User: What surface does this antibody Fv cover on its target, a DUF5017 domain-containing protein from Flavobacteriales?

Target: MKIKFLKTIFLLALGSSMVTSCVGDDDYVIPTVFTYAFNEGFETAPTGSGANEVAIALDGWVNFNATSTRLWHARSFSNNIYAEFSSFFSATGSNDEAWLITPAIDLTTTTGEALSFVTKTRFANGNPLTVFIATDYDGTTAGIATATWMPLSFVSPSANDVFVSSGAIDISSINSDNVRIAFKYTGSRAGVTTTLQLDNVKISKN

Starting Fv: VH: EVQLLESGGGLVQPGGSLRLSCAASGFTVYDYWMAWVRQAPGKGLEWVSLLFPKTGTTYYADSVKGRFTISRDNSKNTLFLQMNRLRVEDTAVYFCVRTEVSVDTDETLWGRGTLVTVSS VL: DIQMTQSPSTLSASVGDRVTMTCRASQTESSWLAWYQQKPGKAPKLLIYQDTKLQSGIPSRFSGSGSGTEFTLTISSLQPDDVATYYCQQYDQAMTFGLGTKVEIK

Folding the sequences together gives this model.
């Protein structure tokens, strides 16, 4: 696919004044302006309530717990939907290794890529989140154990109850059509039970 | 027998301090979420503080933050609530609570409560 | 923070009546809901946990249900022993209580 064109998306004000800006300039096309190679805000994920968890099942995403049965699930607060996991709600004696993995992302046609996301903690008693990038993941749950997951450094919340930016994570050296970002929650009912919320997973591009 | 026995309540002037104790038997306080919940006379229940199993991480309601301290002594299997700079609105029955709730069980256990009266 | 709104504040009914009371959470944030019964001078007694599960030893005339942000406690046939104040409580590691529904017999 050729990412091309440069367009500012206008709300159509169907007055004659809108579109006629730069006479004499022959660019335009600006592609549909698209500041992101990947952008997931979880806004279409169905949410649960109370004890009912609705697992994230967005197209192309992998959601898997390697040591138990609970999955990353969508919740809502203040008209915002986000992904969540917390071992506080897990069965007695259980351990959690919950993986949330993006669809395959093609970064072969873009440059200057940076990953960002936001996280929020509640009732933190440890740091359960590790974030990885891979290019050899096959999209299967069995493939999680065999892929080469490279850990990424990111900014974590220092206080509960506020979404904090990860910072911009330079991934521009990765040239693959099968880029995967993985969010791994490691916790247990008797150990780390921090409630972790994840939102606005984005890969920016030039 | 699994029990929680609170003590240390009484009458105190505003600005004073009290320390509540909760002796546990039949289980190990270290392994459970422990809480203090209070009830002012004629009013509803209000969560005060939480102590996590093992790590001992603590959380407080905004109304008591900075004034109250939850703690435990594992050698005595006892939970404490140190209450400083007491106010009239802290007048309540204080319950010690074990709040272990999972998908398979609910083992929530309440003590009988101890009355704290803050009055000039 | 999640707020719990209970209604009605007081409910009067006859023995044998089906009674319902509601608890409304302000948000759908992750939490489990419990229902407690409290009689004067006594500690609260757990009736329902995890939204709908009946605690061991509680009569089957008590039931809990919930959808979205609204949860309901039902007593299918009110008995004299059910005169009490009923609290909903959210487990979000902290214990957030509603203000209670007082149940009386006419």
């Amino acid at each position: 696919m050729k990412i091309k064109f440069l367009k500012t998306i206008f709300l159509l004000a169907l007055g004659s004044s809108m579109v006629t800006s730069c006479v004499g300039d022959d660019d335009y096309v600006i592609p549909t302006v698209f500041t992101y190679a990947f952008n997931e805000g979880f806004e279409t994920a169905p949410t649960g309530s109370g004890a009912n968890e609705v697992a994230i099942a967005l197209d192309g995403w992998v959601n898997f717990n390697a040591t138990s049965t609970r999955l990353w699930h969508a919740r809502s607060f203040s008209n915002n939907i986000y992904a969540e996991f917390s071992s506080f709600f897990s069965a007695t004696g259980s351990n959690d290794e919950a993986w949330l993995i993006t669809p395959a992302i093609d970064l072969t046609t873009t440059t200057g890529e940076a990953l960002s996301f936001v996280t929020k903690t509640r009732f933190a008693n440890g740091n359960p989140l590790t974030v990885f990038i891979a290019t050899d993941y096959d999209g299967t749950t069995a493939g999680i154990a065999t892929a080469t997951w490279m850990p990424l450094s990111f900014v974590s919340p220092s206080a509960n109850d506020v979404f904090v930016s990860s910072g911009a994570i330079d991934i521009s050296s990765i040239n693959s059509d099968n880029v995967r970002i993985a969010f791994k929650y490691t916790g247990s009912r008797a150990g780390v039970t921090t409630t972790l919320q994840l939102d606005n997973v984005k890969i920016s591009k030039n | 027998e699994v029990q929680l026995l609170e003590s240390g309540g009484g009458l105190v002037q505003p600005g004073g301090s009290l320390r509540l104790s909760c002796a546990a038997s039949g289980f190990t306080v270290y392994d459970y979420w422990m809480a203090w919940v209070r009830q002012a006379p004629g009013k509803g229940l209000e969560w005060v503080s939480l102590l996590f199993p093992k790590t001992g991480t603590t959380y407080y309601a905004d109304s008591v933050k900075g004034r109250f301290t939850i703690s435990r002594d594992n050698s005595k299997n006892t939970l404490f609530l140190q209450m400083n700079r007491l106010r009239v609105e802290d007048t309540a029955v204080y319950f010690c609570v074990r709040t272990e709730v999972s998908v398979d069980t609910d083992e929530t256990l309440w003590g009988r409560g101890t009355l704290v009266t803050v009055s000039s | 923070d999640i707020q719990m709104t209970q209604s009605p504040s007081t409910l009067s009914a006859s023995v044998g009546d089906r009674v319902t009371m509601t608890c409304r959470a302000s948000q759908t944030e992750s939490s489990w809901l419990a229902w407690y019964q409290q009689k004067p001078g006594k500690a609260p007694k757990l009736l329902i946990y995890q939204d709908t599960k009946l605690q061991s030893g509680i009569p089957s005339r008590f039931s809990g249900s919930g959808s979205g942000t609204e949860f309901t406690l039902t007593i299918s046939s009110l008995q004299p022993d059910d005169v009490a104040t009923y609290y909903c409580q959210q487990y979000d590691q902290a214990m957030t209580f509603g203000l209670g529904t007082k149940v009386e017999i006419k």

Advisor: It covers several loops and adjoining strands, where target Phe77, Phe88, Phe89 and Phe123 lie among Arg75, Arg122 and Arg189. Numbering is sequential along each chain, not by an antibody scheme. Every structure and binding effect here is computed, not measured.

User: What's the predicted outcome of heavy-chain Thr99Glu/Val101Pro/Glu107Arg in CDR-H3? Only Val101 has a steady contact, a backbone hydrogen bond to target Arg189.

Advisor: A predicted improvement, making this the baseline. Pro101 keeps that bond, while Glu99 and Arg107 make no steady contact. Proline may stiffen the loop, but its contribution isn't isolated.

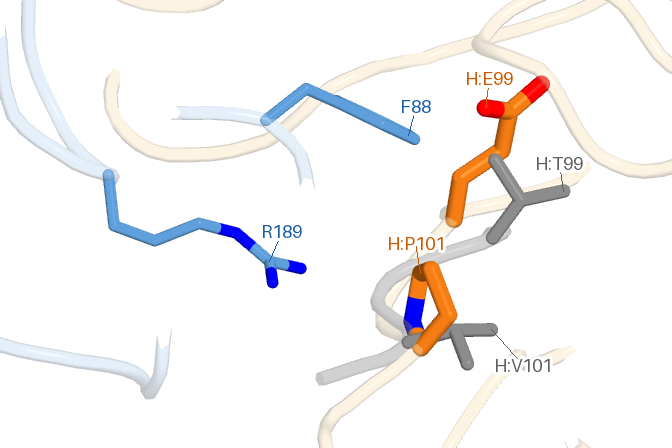
Heavy-chain Val101Pro and Thr99Glu near target Phe88 and Arg189, with old side chains gray, new ones orange and target residues blue. Dashes in these pictures mark polar contacts in a single prediction; the discussion ignores those that don't recur across predictions.

User: How does binding shift, if at all, with heavy-chain Tyr32Thr? This CDR-H1 tyrosine has no steady target contact.

Advisor: Predicted binding barely shifts, so the baseline stays. Threonine makes no steady contact either, which probably explains the indifference.

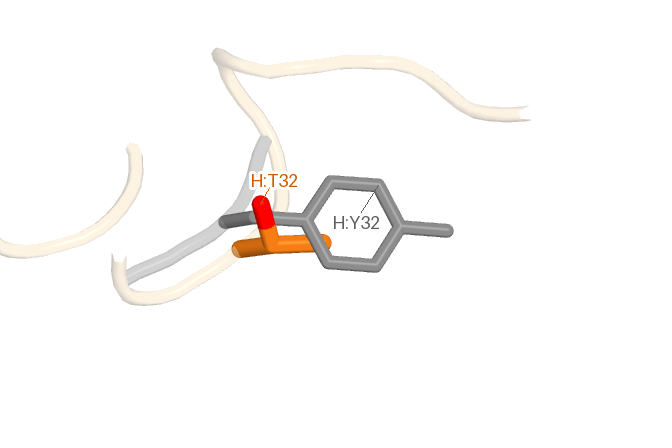
Heavy-chain Tyr32Thr, with no target residue close enough to draw.

User: Suppose light-chain Ser30Phe replaces the CDR-L1 serine that hydrogen-bonds to target Glu84. What happens?

Advisor: Modelled binding stays put, as does the baseline. Phenylalanine loses the bond but rests against target Gly50, perhaps an even trade.

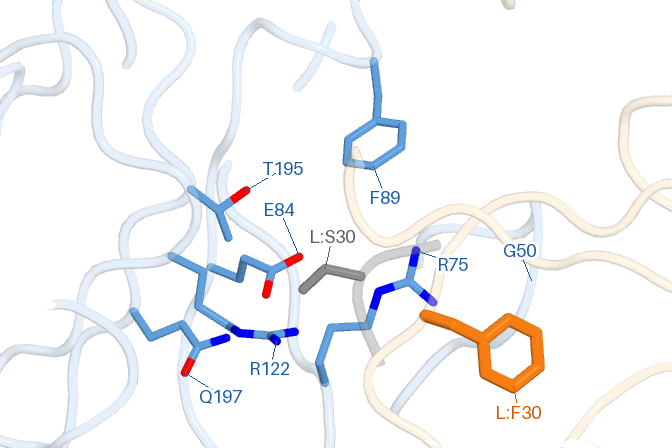
Light-chain Ser30Phe, with target Gly50, Arg75 and Glu84.

User: Explain what heavy-chain Lys54Gly/Glu100Asp does. Lys54 in CDR-H2 grazes target Ala190, and Glu100 has no steady contact.

Advisor: It enhances predicted binding and becomes the baseline. Neither new residue touches the target steadily, so contacts don't explain the gain.

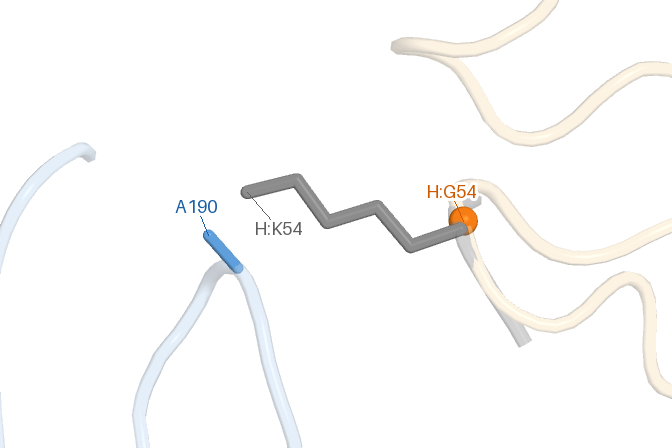
Heavy-chain Lys54Gly beside target Ala190.

User: Is heavy-chain Thr57Phe/light-chain Asp92Trp a gain-of-binding variant? Thr57 lies against target Asn125. Asp92, in CDR-L3, forms a salt bridge with target Arg122 and touches Phe89 and Phe123.

Advisor: No, predicted binding falls sharply, and the pair is dropped. Phe57 still meets target Asn125, but Trp92 keeps only target Phe123. Losing the salt bridge is a plausible cause, though either mutation could contribute.

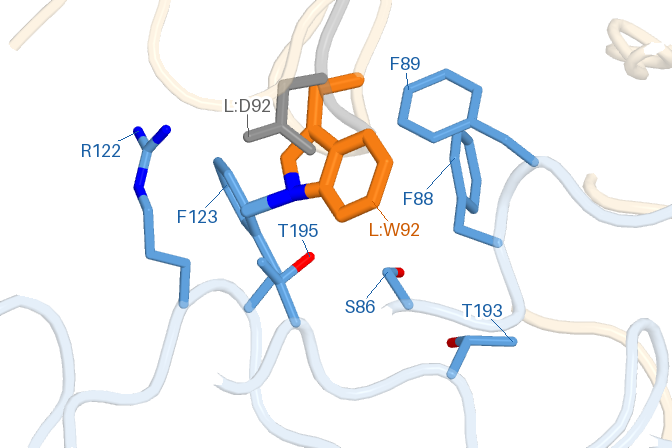
Light-chain Asp92Trp, with target Phe89, Arg122 and Phe123.

User: Would heavy-chain Trp33Phe/light-chain Gln93Tyr mature affinity? Trp33 in CDR-H1 contacts target Phe88, Arg189 and Thr193. Gln93 in CDR-L3 touches target Phe88 and Phe123 and hydrogen-bonds to Thr195.

Advisor: No, computed affinity stays about flat, and the baseline stands. The pose shifts, with Phe33 retaining target Phe88 and Arg189, and Tyr93 only target Phe123. A new salt bridge from heavy-chain Asp100 to target Arg189 may offset the losses.

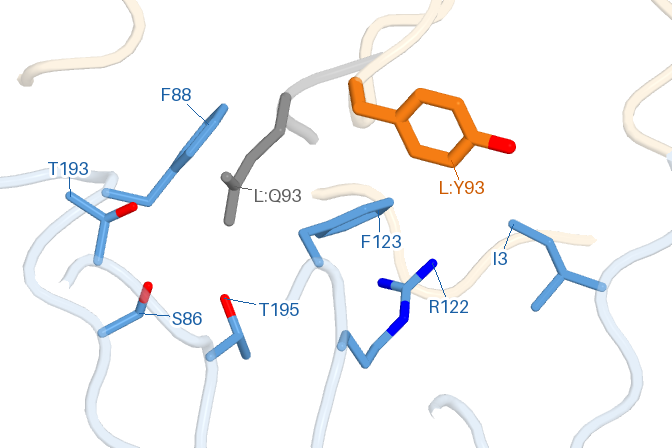
Light-chain Gln93Tyr, with target Phe88, Phe123 and Thr195.

User: What's the outcome of light-chain Ser30Tyr/Tyr91Phe/Asp92Leu? Here Ser30 hydrogen-bonds to target Arg75 and Glu84, Tyr91 touches target Phe88, and Asp92 pairs with target Arg122.

Advisor: A large predicted reduction, so the baseline stays. Tyr30 lies against target Gly48, Ser49 and Arg75, Phe91 keeps target Phe88, and Leu92 keeps only target Phe123. Since an aromatic ring alone is tolerated at light-chain position 30, the missing aspartate is the likelier, unproven cause.

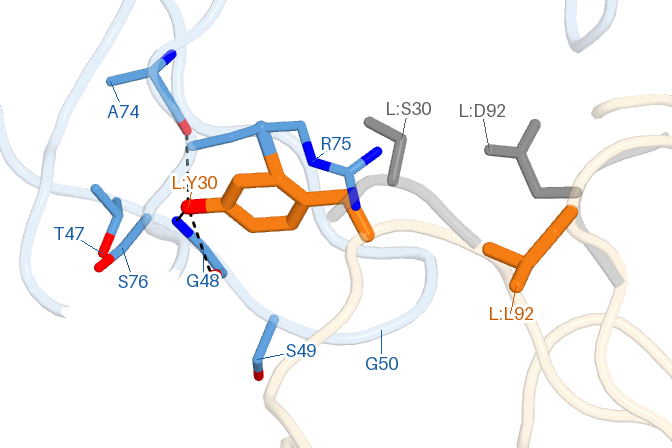
Light-chain Ser30Tyr and Asp92Leu, with target Gly48, Ser49 and Arg75.

User: How does binding shift with light-chain Asp51Tyr/Asp92Glu? Asp51 in CDR-L2 sits against target Gly50 and Ala51, hydrogen-bonding to the latter's backbone. Asp92 bridges to target Arg122.

Advisor: Predicted binding shifts far downward, and the pair is discarded. No reliable pose emerges, so new contacts are unknown. Tyrosine may crowd the target loop, or glutamate may be too long despite keeping the charge.

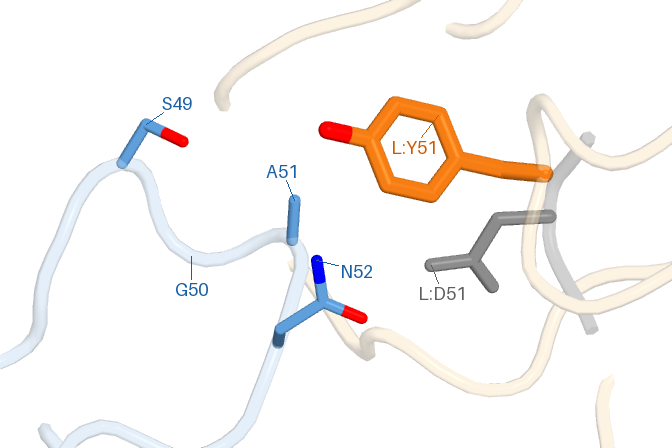
Light-chain Asp51Tyr beside target Ser49, Gly50, Ala51 and Asn52.

User: Suppose heavy-chain Tyr59Ser goes in, where CDR-H2 rests on target Phe123. What happens?

Advisor: Modelled binding decreases, so tyrosine stays. Serine makes no steady contact, probably being too short. Heavy-chain Phe52 now meets target Phe123, apparently without compensating.

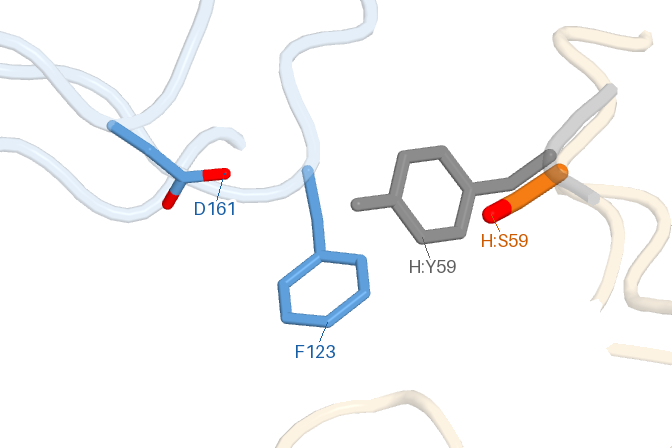
Heavy-chain Tyr59Ser, with target Phe123 and Asp161.

User: Explain what heavy-chain Thr57Gln/light-chain Gln27Lys does. Thr57 touches target Asn125, and Gln27 in CDR-L1 touches target Phe77.

Advisor: It impairs predicted binding and isn't kept. Lys27 retains target Phe77, while Gln57 leaves target Asn125 and only brushes Ala124. That loss, or added positive charge near the target's arginines, could be responsible.

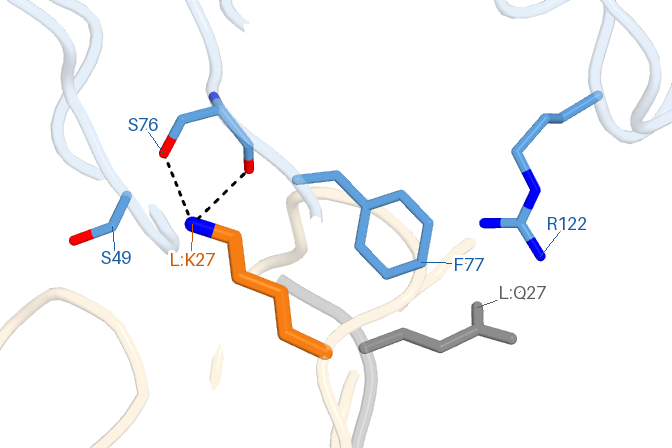
Light-chain Gln27Lys, with target Phe77 and Arg122.

User: Is light-chain Gln93Gly a gain-of-binding variant? The glutamine contacts target Phe88, Phe123 and Thr195.

Advisor: No, it loses predicted binding, and the baseline holds. Glycine hardly reaches either phenylalanine and lacks the hydrogen bond. This spot seems to need a side chain against at least one ring.

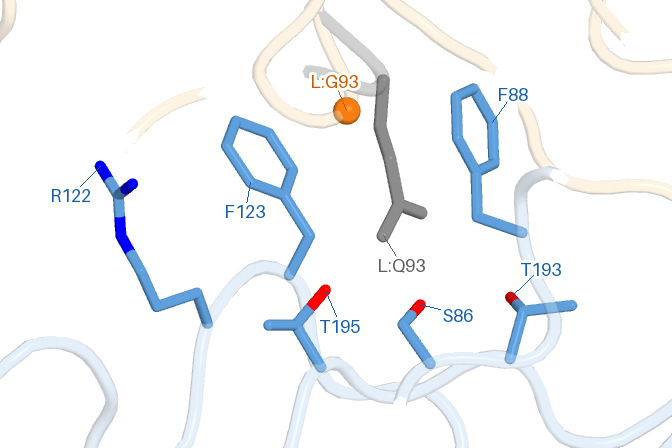
Light-chain Gln93Gly, with target Phe88, Phe123 and Thr195.

User: Would heavy-chain Trp33His mature affinity? The tryptophan lies against target Phe88, Arg189 and Thr193.

Advisor: Yes, predicted affinity rises, giving a new baseline. Histidine keeps target Phe88 and Thr193 and adds a hydrogen bond to the threonine, which phenylalanine's ring cannot offer. Heavy-chain Phe52, Pro53 and Asp100 also gain contacts with target Phe123, Ala190 and Arg189, respectively. A smaller, polar ring seems to suit this partly polar patch.

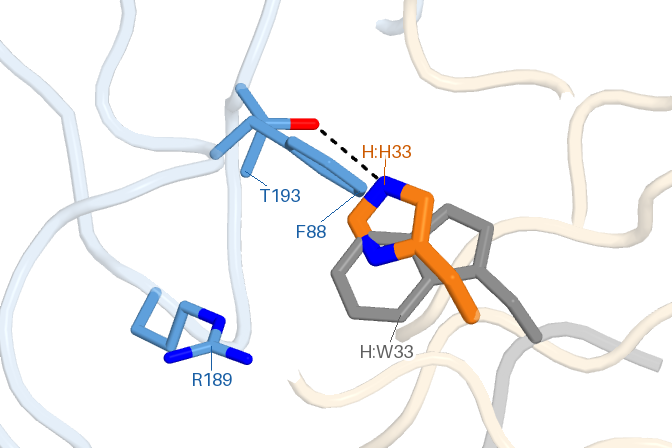
Heavy-chain Trp33His, with target Phe88, Arg189 and Thr193.

User: What's the outcome of heavy-chain Gly54Arg with light-chain Asp51Phe/Asp92Lys? Gly54 skims target Ala190, Asp51 bonds to target Ala51, and Asp92 pairs with target Arg122.

Advisor: A steep predicted reduction, so none is kept. The pose is too uncertain to assign contacts. Lys92 could repel target Arg122, and Phe51 could crowd the target loop, but this step can't separate the three effects.

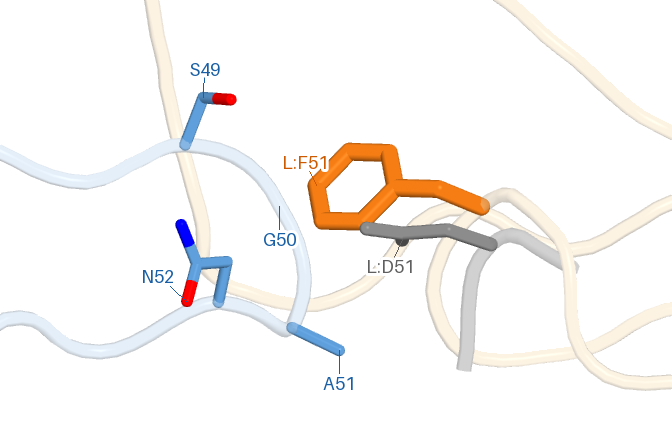
Light-chain Asp51Phe laid onto the earlier design's pose, beside target Gly50 and Ala51.

User: How does binding shift with heavy-chain Pro53Ala/light-chain Gln93Ser? Pro53 touches target Ala190. Gln93 contacts target Phe88 and Phe123 and hydrogen-bonds to Thr195 and the Thr193 backbone.

Advisor: Predicted binding shifts upward, and this becomes the baseline. Ala53 keeps target Ala190, and Ser93 keeps both rings without those hydrogen bonds. Heavy-chain His33 trades target Thr193 for the Arg189 backbone, and heavy-chain Phe52 reaches target Phe88. Smaller residues may allow a closer fit, though neither earns the credit alone.

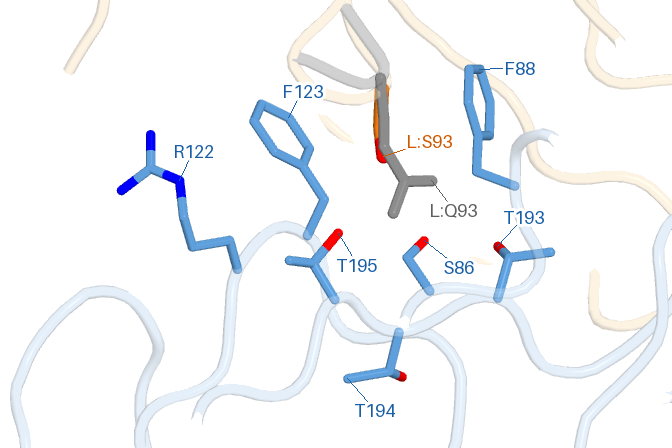
Light-chain Gln93Ser, with target Phe88, Phe123, Thr193 and Thr195.

User: Suppose heavy-chain Leu50Val/light-chain Ser30Thr goes in. Leu50 in CDR-H2 has no steady contact, and Ser30's backbone hydrogen-bonds to target Arg75. What happens?

Advisor: Modelled binding decreases, so the baseline stays. Val50 makes no steady contact, and Thr30 bonds to target Arg122 instead. Heavy-chain Phe52 loses target Phe88, and light-chain Ser31 loses target Phe89. Either mutation might disturb that packing.

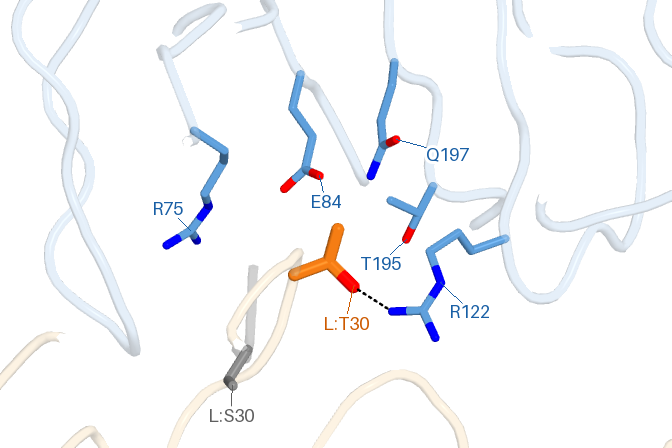
Light-chain Ser30Thr, with the old binder laid onto the new pose near target Arg75 and Arg122.

User: Which design comes out best, and what does this target want?

Advisor: The best carries heavy-chain Trp33His/Pro53Ala/Lys54Gly/Thr99Glu/Glu100Asp/Val101Pro/Glu107Arg and light-chain Gln93Ser. Its predicted binding is far better than the starting design's, with a confidently modelled interface.

Final Fv: VH: EVQLLESGGGLVQPGGSLRLSCAASGFTVYDYHMAWVRQAPGKGLEWVSLLFAGTGTTYYADSVKGRFTISRDNSKNTLFLQMNRLRVEDTAVYFCVREDPSVDTDRTLWGRGTLVTVSS VL: DIQMTQSPSTLSASVGDRVTMTCRASQTESSWLAWYQQKPGKAPKLLIYQDTKLQSGIPSRFSGSGSGTEFTLTISSLQPDDVATYYCQQYDSAMTFGLGTKVEIK

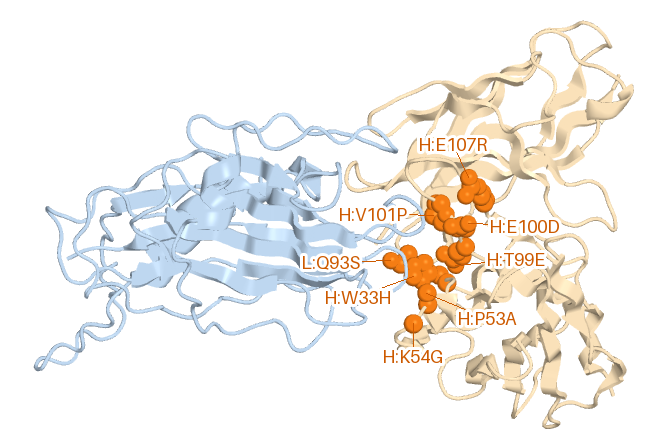
The whole final complex, with the target pale blue, the binder pale orange and side chains that differ from the start as orange spheres.

The predictions favor covering target Phe88, Phe89 and Phe123 with rings, supplied by heavy-chain Phe52, Tyr59 and Pro101 and light-chain Trp32 and Tyr91. They favor a small polar ring at heavy-chain position 33, and a side chain at light-chain position 93, where serine suffices.

Acidic residues meet the target's arginines: light-chain Glu29 and Asp92 pair with Arg122, and heavy-chain Asp100 with Arg189, although that last bridge also appears in poorer variants. Light-chain Asp51 holds the target's Ala51 backbone.

The predictions argue against trimming heavy-chain Tyr59 to serine or light-chain position 93 to glycine. They also favor leaving light-chain Asp51 and Asp92 alone, since every variant replacing either fares far worse, though always alongside other mutations.